# Editing a nanobody against glutaredoxin

The target is glutaredoxin from Gammaproteobacteria: MNEVVIFTTRWCPFCIRAKALLDRKAVVYQEVAVDGDAAMRQEMAEAAGATSVPQIWIGGQHIGGCDQLYGLERSGGLDPLLAC

The starting nanobody, numbered sequentially along its chain: QVQLVESGGGSVQAGGSLRLSCAASGNDAILWNMGWFRQGPGKEREGVASIRRIRGTTYYTDSVKGRFTISQDNAKNTIYLQMNSLKPEDTAMYFCAGVFFSRKLGVDPSDYSYWGRGTQVTVSS

All structures and effects described here come from a structural model and are plausible predictions that no experiment has checked.

## The loops facing Asp37, Glu46 and Gly60

What happens when R103E reverses a charge in the binder's CDR3?

Result: The modelled interaction is essentially unchanged, and the starting design remains the template, the best design so far on which each mutant is built. Arg103 forms a salt bridge with the target's Asp37, hydrogen-bonds to the backbone of Ala33 and rests on Met40. Glutamate gives up all of this and lies against the target's Val32, while the binder's Ile54 and Arg55 gain contacts along the target helix. These gains may offset the losses, but the contacts do not fully explain the tolerance.

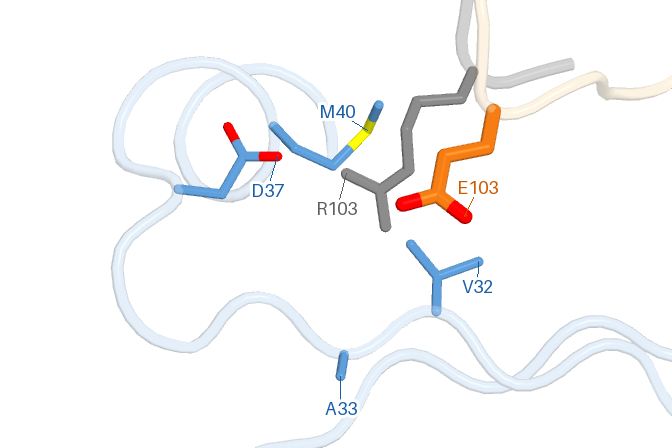
R103E near the target's Val32, Ala33, Asp37 and Met40, with the old side chain in gray, the new one in orange and target residues in blue. Each close-up shows one of several predicted models, with close polar atoms joined by dashes; the text counts only contacts that most of the models share.

What does D28N + I30F do in CDR1?

Result: The modelled interaction gets stronger, and this mutant becomes the template. Asp28 has no lasting contact with the target, whereas Asn28 hydrogen-bonds to the backbone of Gly59 and sits against Gly60. Ile30 only grazes Gly60, and Phe30 finds no steady partner. The binder's Ala29 leaves Gly60, and its Ile54 and Arg55 gain helix contacts. An amide can donate a hydrogen bond to a backbone carbonyl, which a carboxylate cannot, but neither edit is tested alone, so neither can take the credit.

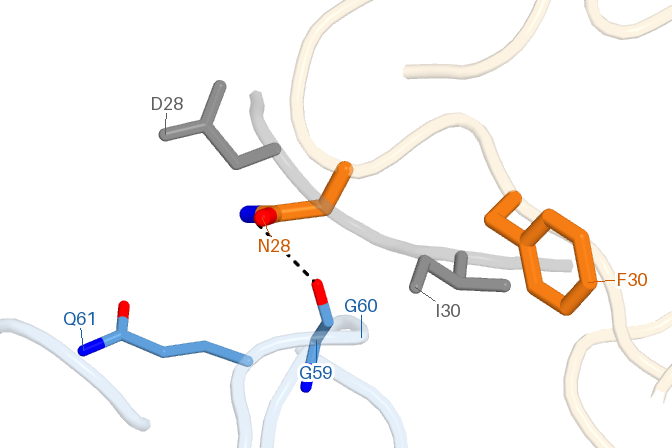
D28N + I30F beside the target's Gly59, Gly60 and Gln61.

How does R55Q, a neutral replacement in CDR2, fare?

Result: It makes the modelled interaction much weaker. The template's Arg55 lies along the target's Gln42, Glu43 and Glu46 and forms a salt bridge with Glu46. The shorter glutamine keeps only the contact with Glu43. Both reach and positive charge probably matter against this acidic helix.

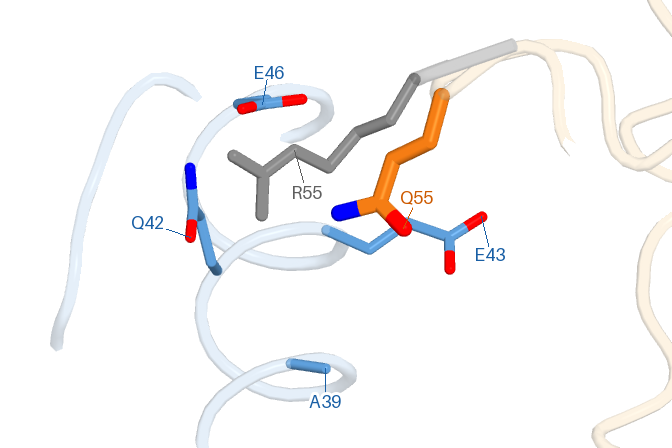
R55Q beside the target's Gln42, Glu43 and Glu46.

What about aspartate in CDR3, with R103D?

Result: The modelled interaction weakens. The arginine's bonds to the target's Ala33 and Asp37 disappear, and Asp103 merely brushes Gln30. Negative charge alone is an unlikely explanation, since glutamate is tolerated in the starting design. Aspartate is one carbon shorter and may be unable to settle against Val32 in compensation.

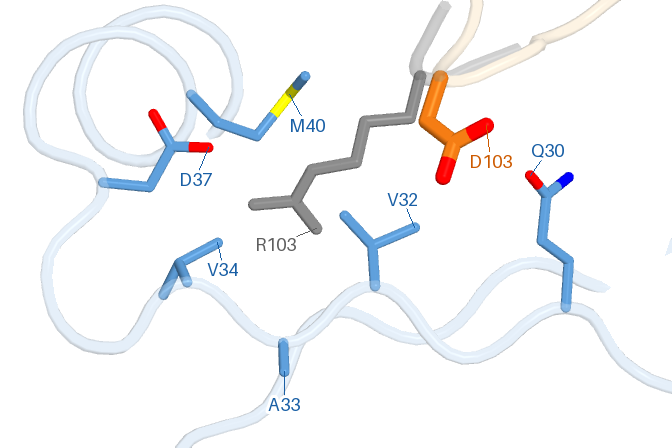
R103D with the target's Gln30, Val32, Ala33, Asp37 and Met40.

Can lysine stand in for the CDR2 arginine in R55K?

Result: The modelled interaction is weaker, though the drop is smaller than with glutamine. Lys55 keeps the salt bridge to the target's Glu46 and the contact with Glu43, but no longer lies against Gln42 or Glu46. Elsewhere, the binder's Ala29 replaces Asn28 against Gly60, and its Phe101 loses a backbone hydrogen bond to Gln30. Charge seems to supply part of arginine's value, and its broad, flat guanidinium group may supply the rest.

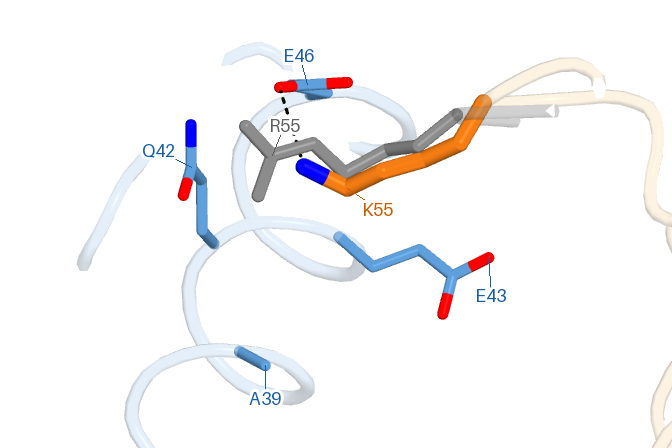
R55K beside the target's Gln42, Glu43 and Glu46.

## The strand surface and its neighbouring turn

What follows from exchanging a CDR3 ring for a branched chain in F100L?

Result: The modelled interaction strengthens, and F100L is carried forward in the template. Phe100 covers the target's Val5, Trp57 and Gly60. Leucine keeps Val5 and Trp57, leaves Gly60, adds Glu3 and Val4, and hydrogen-bonds to Glu3 through its own backbone. The binder also gains hydrogen bonds from Trp32 to Glu43 and between the backbones of Phe30 and Gly60, although Asn28 and Arg55 lose some packing. The smaller side chain may let the binder sit more snugly on the strands.

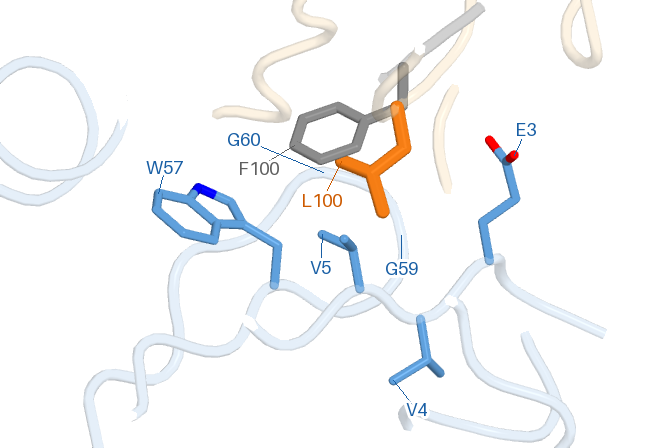
F100L against the target's Glu3, Val4, Val5, Trp57 and Gly60.

How does the same exchange play out in CDR1, with F30L?

Result: The modelled interaction stays about level, so the template keeps Phe30. Both residues make the same backbone-to-backbone hydrogen bond with the target's Gly60, which requires no ring. The binder's Trp32 loses its hydrogen bond to Glu43 at no evident cost, a reason not to blame other outcomes on that bond alone.

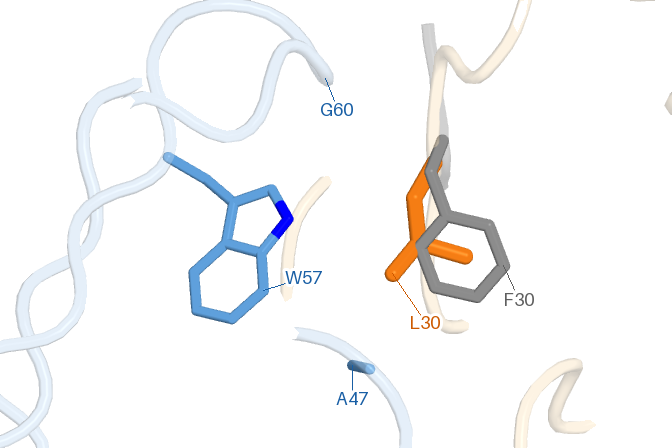
F30L near the target's Ala47, Trp57 and Gly60.

Does moving the side-chain branch with L100I matter?

Result: There is no appreciable change in the modelled interaction, and Leu100 stays. Isoleucine preserves the backbone hydrogen bond to the target's Glu3 and the packing on Glu3, Val5 and Trp57, trading Val4 for Gly60. The binder's Val2 and Asn27 gain hydrogen bonds around the Gly59 turn, while its Gln1 and Ser113 lose contacts. Either compact, branched shape appears to suit this hydrophobic patch.

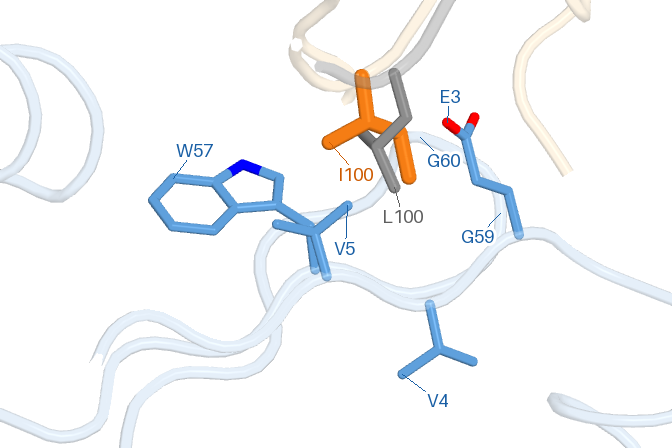
L100I against the target's Glu3, Val4, Val5, Trp57 and Gly60.

And what of an unbranched chain, with L100M?

Result: This mutant has a weaker modelled interaction. Methionine keeps all of leucine's contacts and also reaches the target's Gly59 and Gly60, while the binder's Trp32 touches Glu43 without hydrogen-bonding to it. The contacts offer no clear explanation. Holding a flexible methionine in place may cost more than holding leucine or isoleucine, so touching more residues need not mean a better fit.

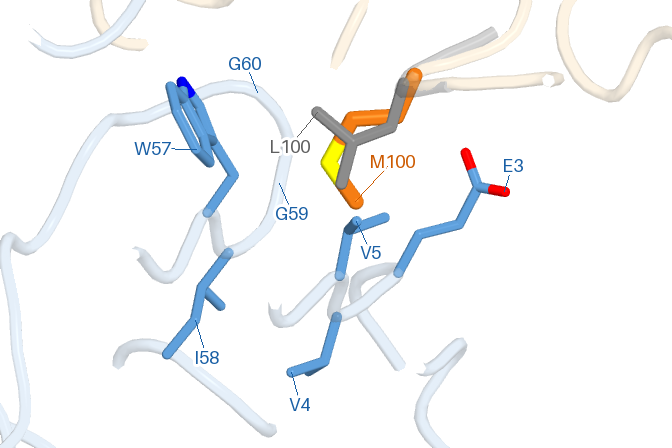
L100M against the target's Glu3, Val4, Val5, Trp57, Gly59 and Gly60.

## CDR3 around Val32 and Met40

What is the effect of R103K, which keeps the positive charge?

Result: The modelled interaction gets weaker. Lysine retains the salt bridge with the target's Asp37 and rests on Met40, but lacks the hydrogen bond to the Ala33 backbone. The binder's Trp32 again loses its bond to Glu43. Arginine can donate hydrogen bonds across a wider span, which may let it hold both partners. Taken with the glutamate mutant, this suggests that charge alone is a poor guide here.

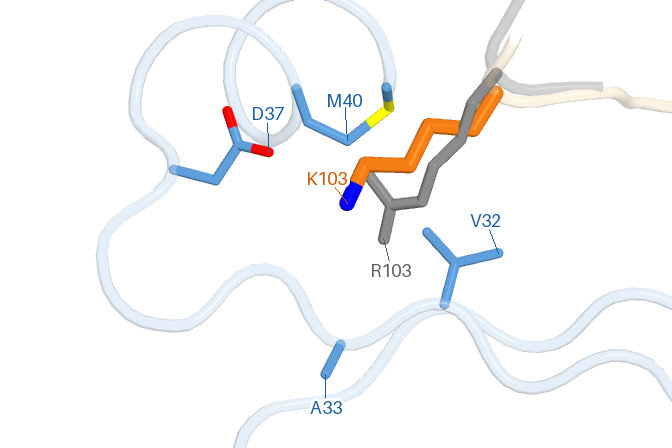
R103K near the target's Val32, Ala33, Asp37 and Met40.

What does one added hydroxyl do in F101Y?

Result: The modelled interaction becomes far weaker. Like Phe101, tyrosine packs among the target's Val5, Phe7, Val32 and Met40 and bonds to Gln30 through its backbone. The losses lie elsewhere in the binder: Arg103 releases Ala33, Ile54 leaves Glu46, and Trp32 loses its hydrogen bond to Glu43. The hydroxyl gains no hydrogen bond to the target, so it probably crowds the nonpolar pocket or pays a price for leaving water.

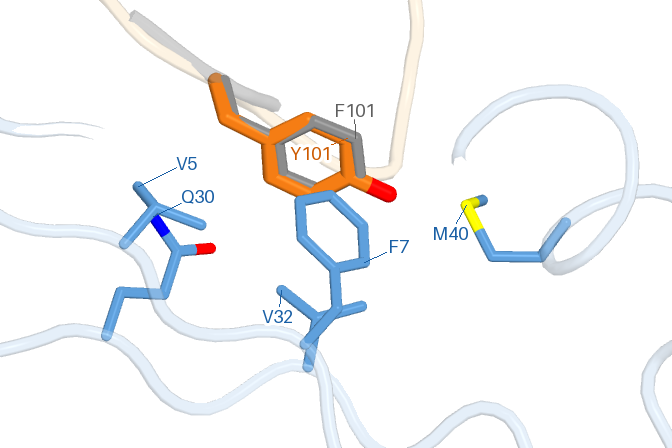
F101Y among the target's Val5, Phe7, Gln30, Val32 and Met40.

What if R103G removes a side chain altogether?

Result: A large weakening of the modelled interaction follows. Glycine makes neither of arginine's bonds to the target's Ala33 and Asp37 and has only a glancing contact with Met40. The binder's Gln1, Trp32 and Ile54 also lose interactions. With no side chain to offer substitute packing, glycine may leave CDR3 both unanchored and more flexible.

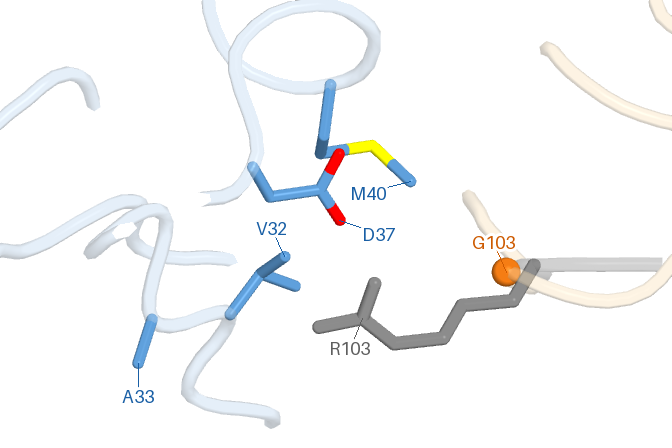
R103G near the target's Val32, Ala33, Asp37 and Met40.

How do two leucines fare in A29L + R103L?

Result: The modelled interaction is much weaker, and the model cannot place the binder reliably. In the template, Ala29 of CDR1 sits against the target's Gly60, and Arg103 bonds to Ala33 and Asp37. Leucine could crowd the first site and cannot make those polar bonds at the second. Either edit, or both, may be responsible.

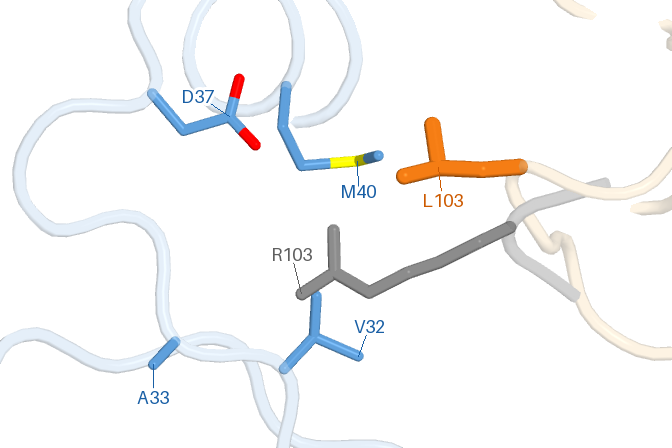
R103L, laid onto the template's pose, with the target's Val32, Ala33, Asp37 and Met40.

## Across the three binding loops

What comes of pairing CDR1 and CDR3 edits in F30M + Y114F?

Result: Together they weaken the modelled interaction. Met30 keeps the backbone hydrogen bond with the target's Gly60, but Phe114 loses the contact that tyrosine makes with Glu3. Contacts also shift elsewhere, with the binder's Gln1 leaving Cys84 and its Ile54 leaving Glu46. Tyrosine's hydroxyl may suit the polar start of the target chain, though an effect of Met30 cannot be excluded.

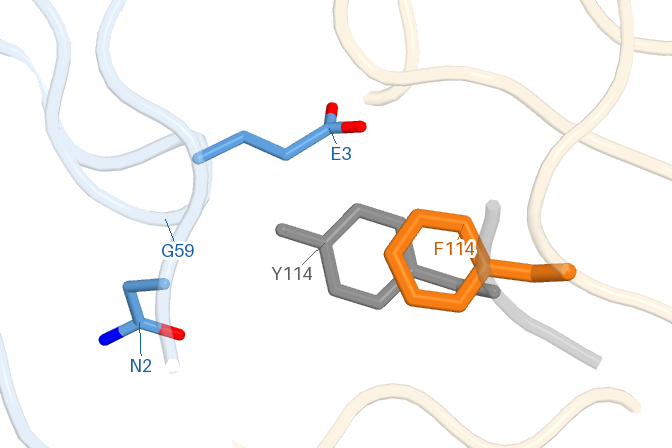
Y114F near the target's Asn2, Glu3 and Gly59.

What happens when I54P + F101E alters CDR2 and CDR3 at once?

Result: The modelled interaction weakens sharply, leaving no trustworthy binding pose. The template's Ile54 lies on the target's Glu43, Glu46 and Ala47, and its Phe101 occupies the nonpolar pocket. Proline could distort CDR2, and glutamate would bring a charge into oily surroundings. Both are plausible causes that this mutant cannot separate.

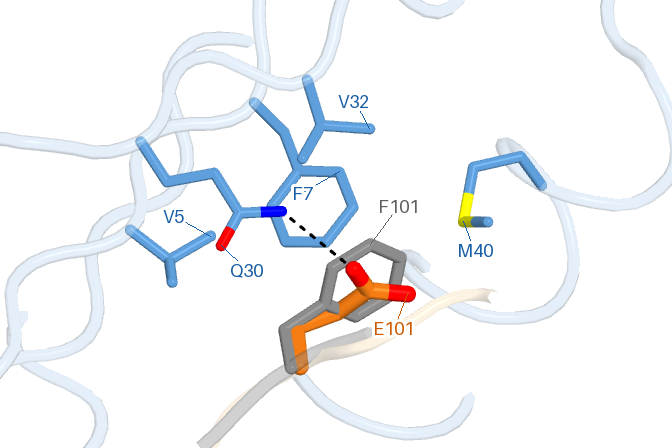
F101E with the target's Val5, Phe7, Gln30, Val32 and Met40.

What does a larger CDR1 side chain do in L31F?

Result: The modelled interaction grows stronger, and the mutant becomes the template. Leu31 has no persistent target contact, and Phe31 only skims the target's Gly60. The gains appear elsewhere: the binder's Arg55 packs against Glu43 and forms a salt bridge with it, and Tyr114 hydrogen-bonds to Asn2. The ring probably acts indirectly, perhaps by adjusting how the loops sit.

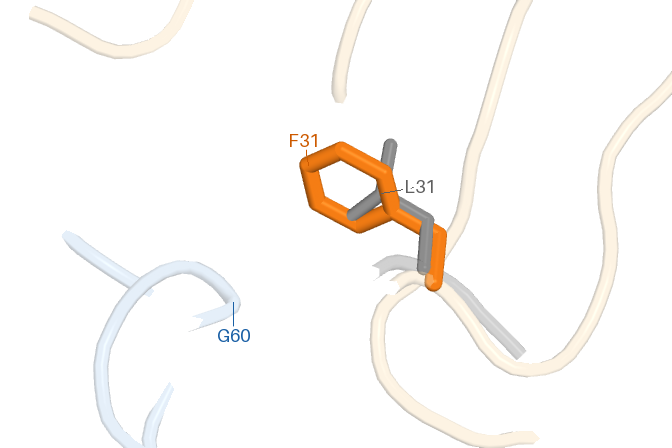
L31F beside the target's Gly60.

## What this glutaredoxin wants from a binder

The best design combines D28N + I30F + L31F + F100L. It has a confidently predicted interface and a far stronger modelled interaction than the starting nanobody.

Its sequence is: QVQLVESGGGSVQAGGSLRLSCAASGNNAFFWNMGWFRQGPGKEREGVASIRRIRGTTYYTDSVKGRFTISQDNAKNTIYLQMNSLKPEDTAMYFCAGVLFSRKLGVDPSDYSYWGRGTQVTVSS

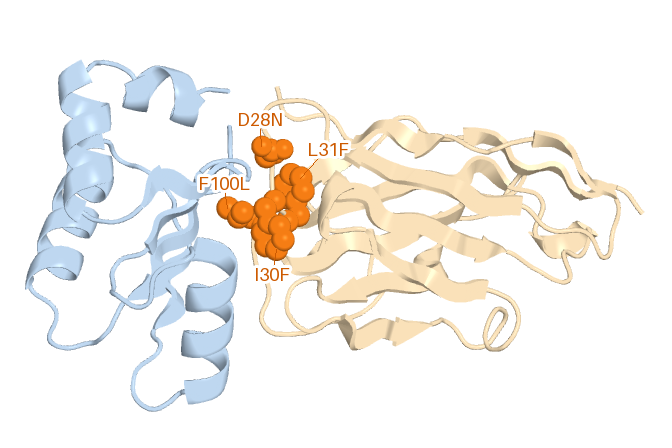
The whole final complex, with the target in pale blue, the binder in pale orange and side chains that differ from the start as orange spheres.

The predictions favor a closely fitted hydrophobic core. Binder position 101 calls for phenylalanine among the target's Val5, Phe7, Val32 and Met40, and position 100 for leucine or isoleucine over Val5 and Trp57. The binder's Trp32 covers the target's Phe7, Met44, Ala47 and Trp57, and its Ile54 rests on the helix, though neither is edited alone.

Around that core, the model favors arginine at binder position 55, joining Arg52 against the acidic helix. Arginine at 103 suits the target's Ala33 backbone and Asp37, although glutamate does about as well in the starting design. In CDR1, position 30 bonds through its backbone and accepts phenylalanine or leucine, while 31 prefers phenylalanine to leucine. Asn28 and Tyr114 are reasonable to keep, on evidence from paired edits only.

The predictions argue against tyrosine at binder position 101, methionine or phenylalanine at 100, glutamine or lysine at 55, and glycine, aspartate or lysine at 103. They also disfavor the combinations A29L + R103L, F30M + Y114F and I54P + F101E.